How does a protein grip a surface that offers almost nothing greasy to hold? Our target is a four-helix bundle copper-binding protein from Bacillales, and the site is a helical face crowded with charges, amides and hydroxyls. Water already solvates these groups well, so a binder has to replace the interactions it takes away.

Here is the target: MGVLSGSPSNMDQCIEECLKCARACEECHTACLQEPDVQARITCIKHLNDCAEICFQSAALMARNSQSAKDFCNLCANMCEGCATECDKFQDEYCKECANICRTCANTCRQMAS

And here is our starting nanobody: EVQLVESGGGVVQPGGSLRLSCAASGFTFSRYELSWVRQAPGKGPEWVSSISDDGGFTLYADSVKGRFTISRDNSKNTLYLQMNSLRPEDTALYYCARDVFYTADGSIRGYRYHSSQGTLVTVSS

Predicted structure:
């Protein structure tokens, strides 16, 4: 919960999901680079990188009540959906967990941006 | 293998209540967001409600806000939907689902979610 907190709202939840997703994407990115089949993971790794960046930025814009927050969240949702789809290609537990976090983030962002 | 089994559907009069259950197996239940989806006769699937992995965050379609309550029991691997003040337009086959992408207007995105037979809810006098 942030420093301006009260009862949870869709925006507060979206901020928390974006921060959780950005962390998960950075961790998954790092783990994928260590795998013997890293050449098969290049597309996933690129998605993870982009997803982490948009999630960090979306959280920041929401926290400032930026007029641009909804547009960023719509883009963030699409990027998180794509990232989840890429992570689903791999059987590692960390890929499965990252995909699930990205799905929840995408859904939460779409609800907030509506 | 992911398995989701719904129960609790039935015939009820307008204004009545039903509680749906969904028993889950084949995955670590407590790590996943779960959703209820419904499909009315002649219509496409509609997202109804979702609940976060720990139950701390819930979302509802506008059509059911204030009438339906989603909940989960992670110790029993079970998802619930309490449906109150039921209306004829709530008549549908209800599914629990995992890995759903949904939009604010209740539309379902993507093609990679897990659900099974569903449970029928009929609201009629």
């Amino acid at each position: 919960m942030g420093v301006l907190s009260g009862s949870p709202s869709n925006m507060d939840q979206c901020i928390e999901e974006c921060l959780k997703c950005a962390r998960a994407c950075e961790e998954c990115h790092t783990a994928c680079l260590q795998e013997p089949d890293v050449q098969a993971r290049i597309t996933c790794i690129k998605h993870l990188n982009d997803c982490a960046e948009i999630c960090f930025q979306s959280a920041a814009l929401m926290a400032r009540n930026s007029q641009s927050a909804k547009d960023f969240c719509n883009l963030c949702a699409n990027m998180c959906e794509g990232c989840a789809t890429e992570c689903d290609k791999f059987q590692d537990e960390y890929c499965k967990e990252c995909a699930n976090i990205c799905r929840t983030c995408a859904n939460t962002c779409r609800q907030m941006a509506s | 293998e992911v398995q989701l089994v719904e129960s609790g559907g039935g015939v009820v009069q307008p204004g009545g209540s039903l509680r749906l259950s969904c028993a889950a197996s084949g995955f670590t239940f407590s790590r996943y967001e779960l959703s209820w989806v419904r499909q009315a006769p002649g219509k496409g699937p509609e997202w109804v409600s979702s609940i976060s992995d720990d139950g701390g965050f819930t979302l509802y379609a506008d059509s059911v806000k204030g009438r339906f309550t989603i909940s989960r029991d992670n110790s029993k691997n079970t998802l619930y939907l309490q449906m109150n003040s039921l209306r004829p337009e709530d008549t549908a086959l209800y599914y629990c689902a995992r890995d759903v992408f949904y939009t604010a207007d209740g539309s379902i995105r993507g093609y990679r979610y897990h659900s099974s037979q569903g449970t029928l809810v009929t609201v009629s006098s």

Numbering runs sequentially along each chain, without an antibody scheme. Every structure and every shift in binding here comes from computation, with nothing measured at the bench.

In the starting model, the binder's Arg31 forms salt bridges with target Glu93 and Glu97, its Asp99 with Arg103, its Arg109 with Glu81, and its Arg112 with Asp88. Binder residues Val100 and Tyr102 make backbone hydrogen bonds with target Asn107. We compare each variant with the baseline, the best design so far.

We begin with Glu33→Asn and Asp99→Tyr, a variant that is far inferior by the score. In the baseline, Glu33 hydrogen-bonds to target Thr104 and Asp99 pairs with target Arg103. The variant cannot be placed reliably, so its contacts are unknown. Removing the arginine's counter-charge is a plausible cause, but we cannot separate the two changes.

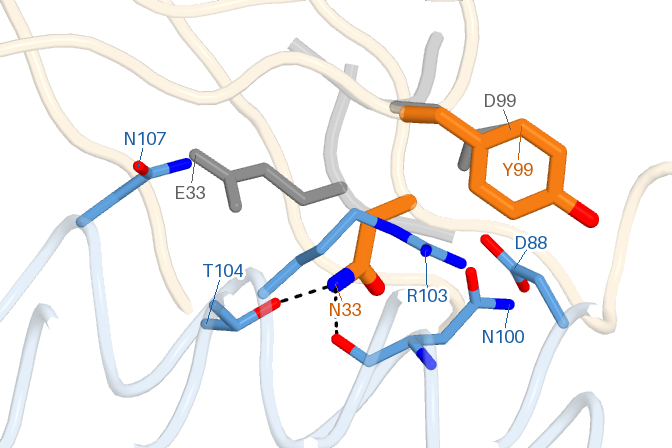
Glu33→Asn and Asp99→Tyr near target Asn100, Arg103 and Thr104, with old side chains gray, new ones orange and target residues blue. Here and below, any dashes link polar atoms that lie close in one sampled model; the text counts only contacts that most of the models share.

Next comes Arg112→Asn, and by the score it is superior. The arginine forms a salt bridge with target Asp88, but also sits close to the positive Arg103. Asparagine makes no lasting contact, while binder Phe57 gains one with target Thr104. Relief from repulsion may outweigh the lost bridge. This becomes our baseline.

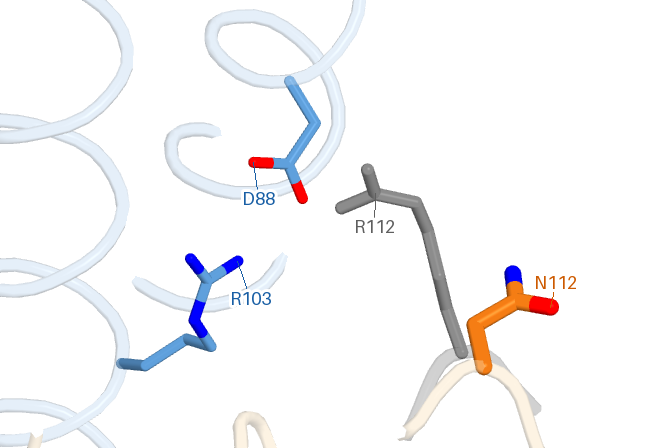
Arg112→Asn beside target Asp88 and Arg103.

On that background, Glu33→Ser proves far inferior. Serine keeps the hydrogen bond to target Thr104 and adds bonds to Asn100. Elsewhere, binder Phe57 trades target Thr104 for Glu16, and binder Leu59 leaves target Gln111. These contacts do not readily explain so large a drop.

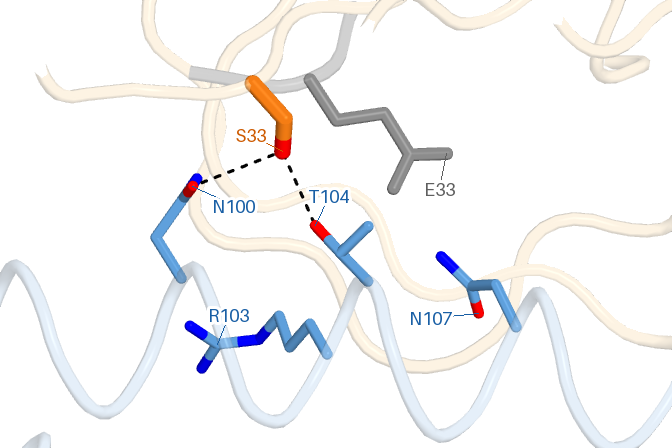
Glu33→Ser among target Asn100, Arg103, Thr104 and Asn107.

Ala104→Gln gives a variant that is inferior by the score. Alanine only grazes the target's C-terminal end, whereas glutamine lies against target Ser114 and hydrogen-bonds to it. However, binder Trp47 loses its packing with target Gln111, and Phe57 moves from target Thr104 to Thr108. Accommodating the longer side chain may cost more than its new bond returns.

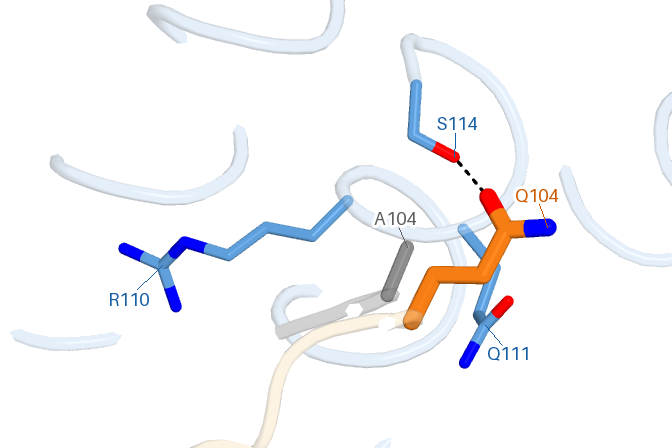
Ala104→Gln next to target Arg110, Gln111 and Ser114.

Now take Phe101→Met with Ala104→Gly: the result is far inferior. Methionine keeps the ring's contacts with target Glu81 and Arg103 but misses Ala106, and glycine only brushes target Gln111 and Ser114. Binder Glu33 gains a hydrogen bond to target Asn107, while Arg31 loses its bridge to target Glu93. We cannot assign the blame to either change, and the baseline stands.

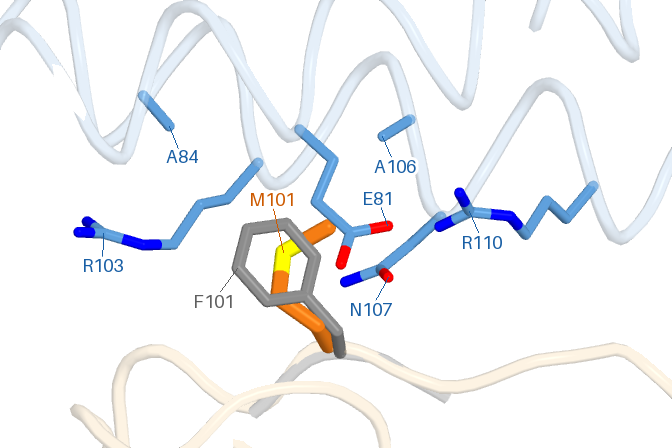
Phe101→Met facing target Glu81, Arg103 and Ala106.

Pairing Glu33→Ser with Phe101→Met yields a superior score. Where glutamate bonds only to target Thr104, serine also engages Asn100, and methionine again rests against target Glu81 and Arg103. Binder Tyr32 now reaches target Lys96 and Glu97, and Asp99 hydrogen-bonds to target Asn100, although Arg31 gives up its bonds to target Glu93 and Asn100.

Notice that each change has already appeared in a far inferior variant. Together, perhaps, they let the nanobody settle differently against the helices. We carry both forward.

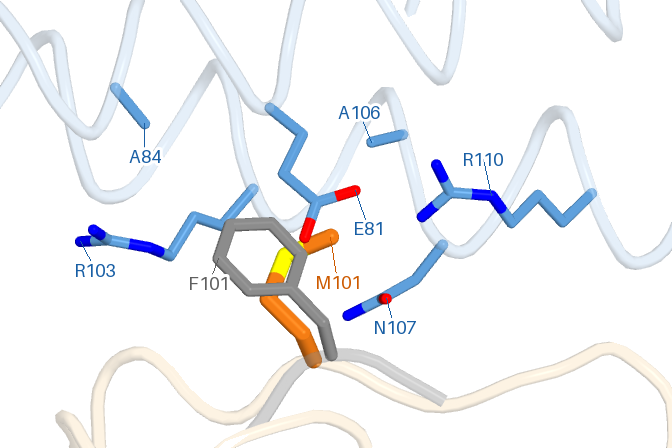
Phe101→Met with target Glu81, Arg103, Ala106 and Asn107 around it.

With Tyr102→Met, the variant is far inferior to this new baseline. Tyrosine lies against both Asn107 and Gln111 of the target. Methionine retains the Asn107 contacts and adds a backbone hydrogen bond with target Arg110, but lets go of Gln111. A flat ring is probably better shaped to cover these amide side chains than a narrow, flexible thioether.

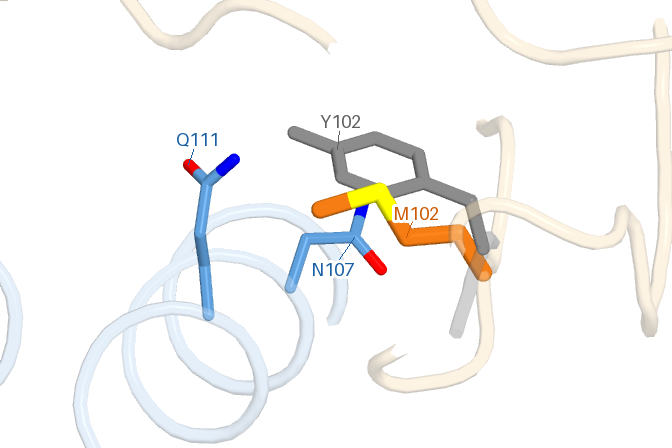
Tyr102→Met against target Asn107 and Gln111.

Phe57→Gln together with Tyr102→Ser is far inferior by the score. Glutamine preserves the phenylalanine's packing with target Gln13 and Glu16. Serine keeps the backbone bond with target Asn107, but the packing against Asn107 and Gln111 disappears. Given the methionine result, the missing tyrosine is the likelier culprit, though this variant does not isolate it.

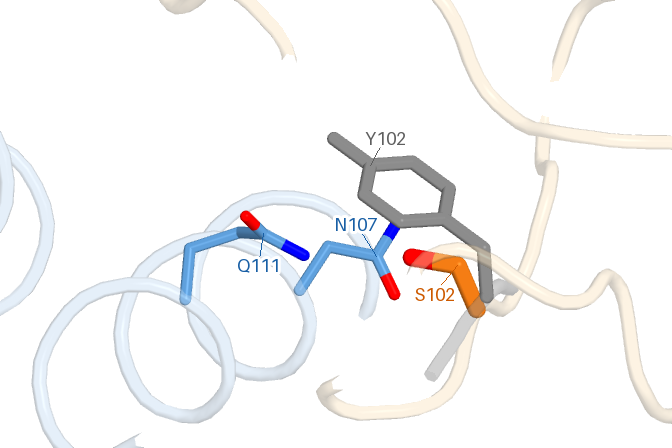
Tyr102→Ser alongside target Asn107 and Gln111.

What about Phe57→Asn with Thr58→Ser? The score is essentially level. Asparagine holds on to target Gln13 and releases Glu16, while position 58 goes from a glancing contact to a backbone hydrogen bond with that same Gln13. Either the ring contributes little or the new bond makes up for it. We keep the baseline.

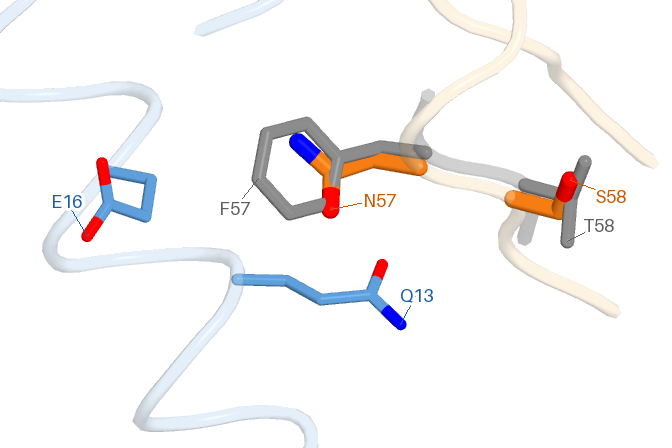
Phe57→Asn and Thr58→Ser near target Gln13 and Glu16.

Arg98→Lys comes out inferior. Both side chains are positive, and both hardly reach target Asn100. The difference appears in other binder residues: Ser33 loses a hydrogen bond to Asn100, though it gains packing with target Thr104, and Asp99 no longer rests against Asn100. The arginine may serve indirectly, by holding the binding loops in shape.

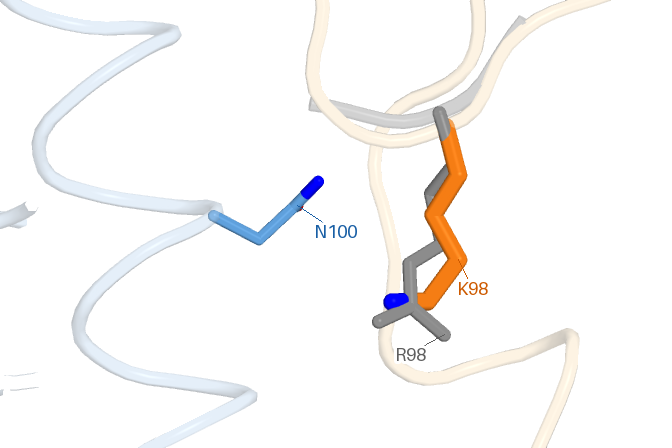
Arg98→Lys and target Asn100.

Combine Ser33→Gly with Phe57→Trp, and the score is inferior by a wide margin. Glycine keeps the backbone bond with target Asn100, but has no hydroxyl for the side-chain bonds to Asn100 and Thr104. Tryptophan, despite its size, keeps target Gln13 and loses Glu16. The missing hydroxyl, the added bulk or both could be responsible.

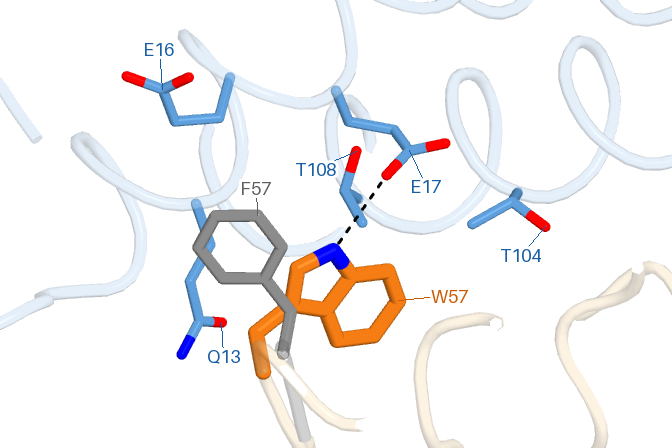
Phe57→Trp among target Gln13, Glu16, Thr104 and Thr108.

The variant carrying Ala104→Gly and Gly110→Asn is superior by the score. In place of alanine's faint contacts, Gly104 makes a backbone hydrogen bond with target Gln111, and so does its binder neighbor Thr103. Position 110 goes from no stable contact to skimming target Arg103. Glycine's freedom may let the loop approach more closely in this background, since the earlier Gly104 variant lacks these bonds. The credit belongs to the pair, and both join the baseline.

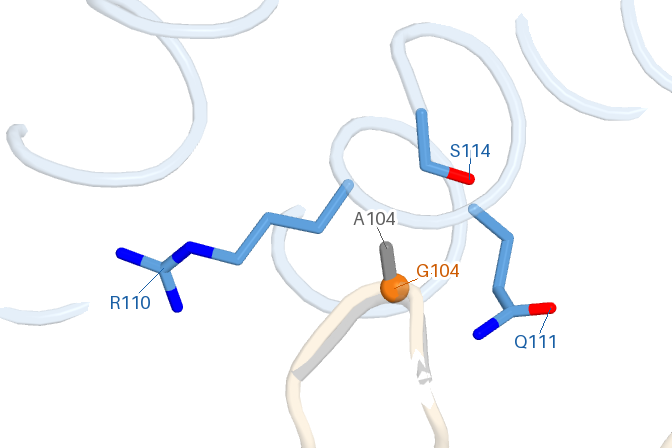
Ala104→Gly beside target Arg110, Gln111 and Ser114.

Thr58→Asn plus Arg109→Gln leaves us with an inferior score. Position 58 stays at the fringe of target Gln13. Arg109 bridges to target Glu81 while lying against the like-charged Arg110; glutamine hydrogen-bonds to that arginine but forfeits the bridge. Binder Ser33 also drops a hydrogen bond to target Asn100. Removing a repulsion apparently does not cover the losses here.

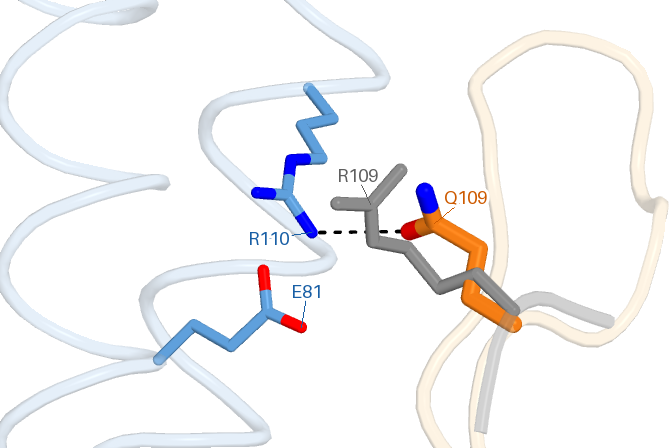
Arg109→Gln with target Glu81 and Arg110.

For Arg31→Trp, the score is far inferior. Arginine lies along target Glu97 and forms a salt bridge with it, whereas the variant has no trustworthy placement to inspect. We can only infer that a bulky, neutral ring is a poor substitute for a positive charge beside this acidic patch.

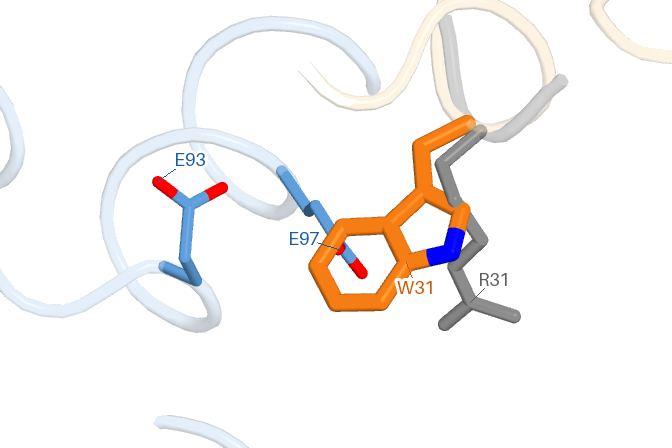
Arg31→Trp near target Glu93 and Glu97, with the variant laid onto the baseline's pose.

Met101→Phe and Asn112→Arg restore two starting residues, and the variant is far inferior by the score. Phenylalanine regains target Ala106, but arginine only grazes target Asp88, without its original salt bridge. Binder Arg31 recovers its old bonds, while Tyr32 loses target Lys96, Glu97 and Asn100. This fits the idea that Ser33 does poorly alongside Phe101, although the returning charge may also matter.

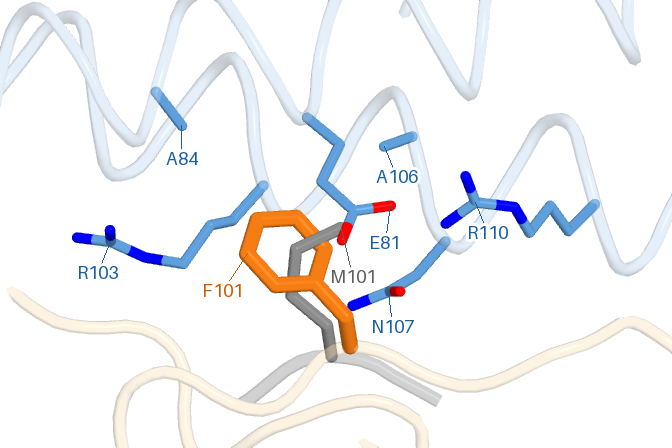
Met101→Phe facing target Glu81, Arg103 and Ala106.

Leu59→Asn with Arg109→Asp scores on a par with the baseline. Leucine's marginal contacts give way to a hydrogen bond with target Gln111, and aspartate forms its salt bridge with target Arg110 instead of Glu81. Meanwhile, binder Thr103 and Gly104 lose their backbone bonds with target Gln111, and Ser33 loses a bond to target Asn100. Gains and losses seem to cancel, and neither change is kept.

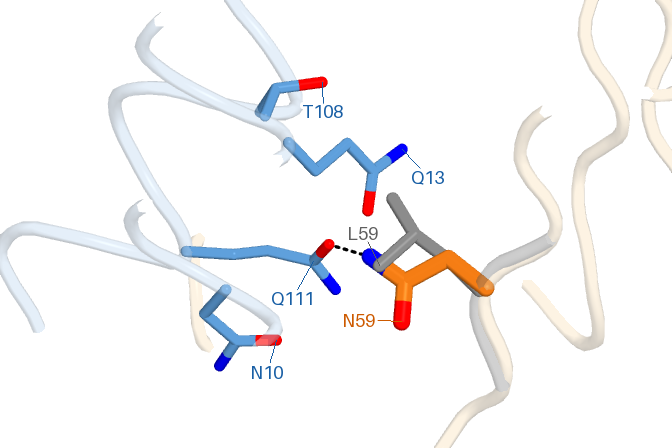
Leu59→Asn among target Asn10, Gln13, Thr108 and Gln111.

The best design overall therefore carries Glu33→Ser, Phe101→Met, Ala104→Gly, Gly110→Asn and Arg112→Asn. It is far superior to the start by the score, and its interface is predicted with confidence.

Here is its sequence: EVQLVESGGGVVQPGGSLRLSCAASGFTFSRYSLSWVRQAPGKGPEWVSSISDDGGFTLYADSVKGRFTISRDNSKNTLYLQMNSLRPEDTALYYCARDVMYTGDGSIRNYNYHSSQGTLVTVSS

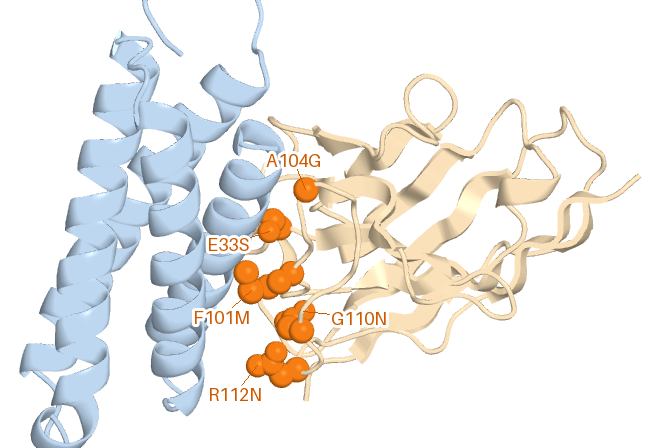
The whole final complex, with the target pale blue, the binder pale orange and side chains that differ from the start as orange spheres.

So what does this target want from a binder? The predictions favor charges matched to their surroundings: arginine at binder position 31 for target Glu97, probably aspartate at 99 for target Arg103, and neutral asparagine at 112, where arginine can crowd that same positive charge. Position 109 appears to accept either sign, since the target offers both Glu81 and Arg110.

They also favor a tyrosine ring at 102 across target Asn107 and Gln111, with backbone hydrogen bonds along that loop. A small hydroxyl at 33, bonding to target Asn100 and Thr104, is favored in the company of flexible methionine at 101, and glycine at 104 is favored together with asparagine at 110. Position 57 seems less demanding, tolerating asparagine when 58 is serine.

For predicted binding, avoid tryptophan at 31, losing the ring at 102, glutamine at 104, Ser33 alongside Phe101, and even the mild exchange of Arg98 for lysine. On a face this polar, judge each new hydrogen bond by what the rest of the interface gives up to make it.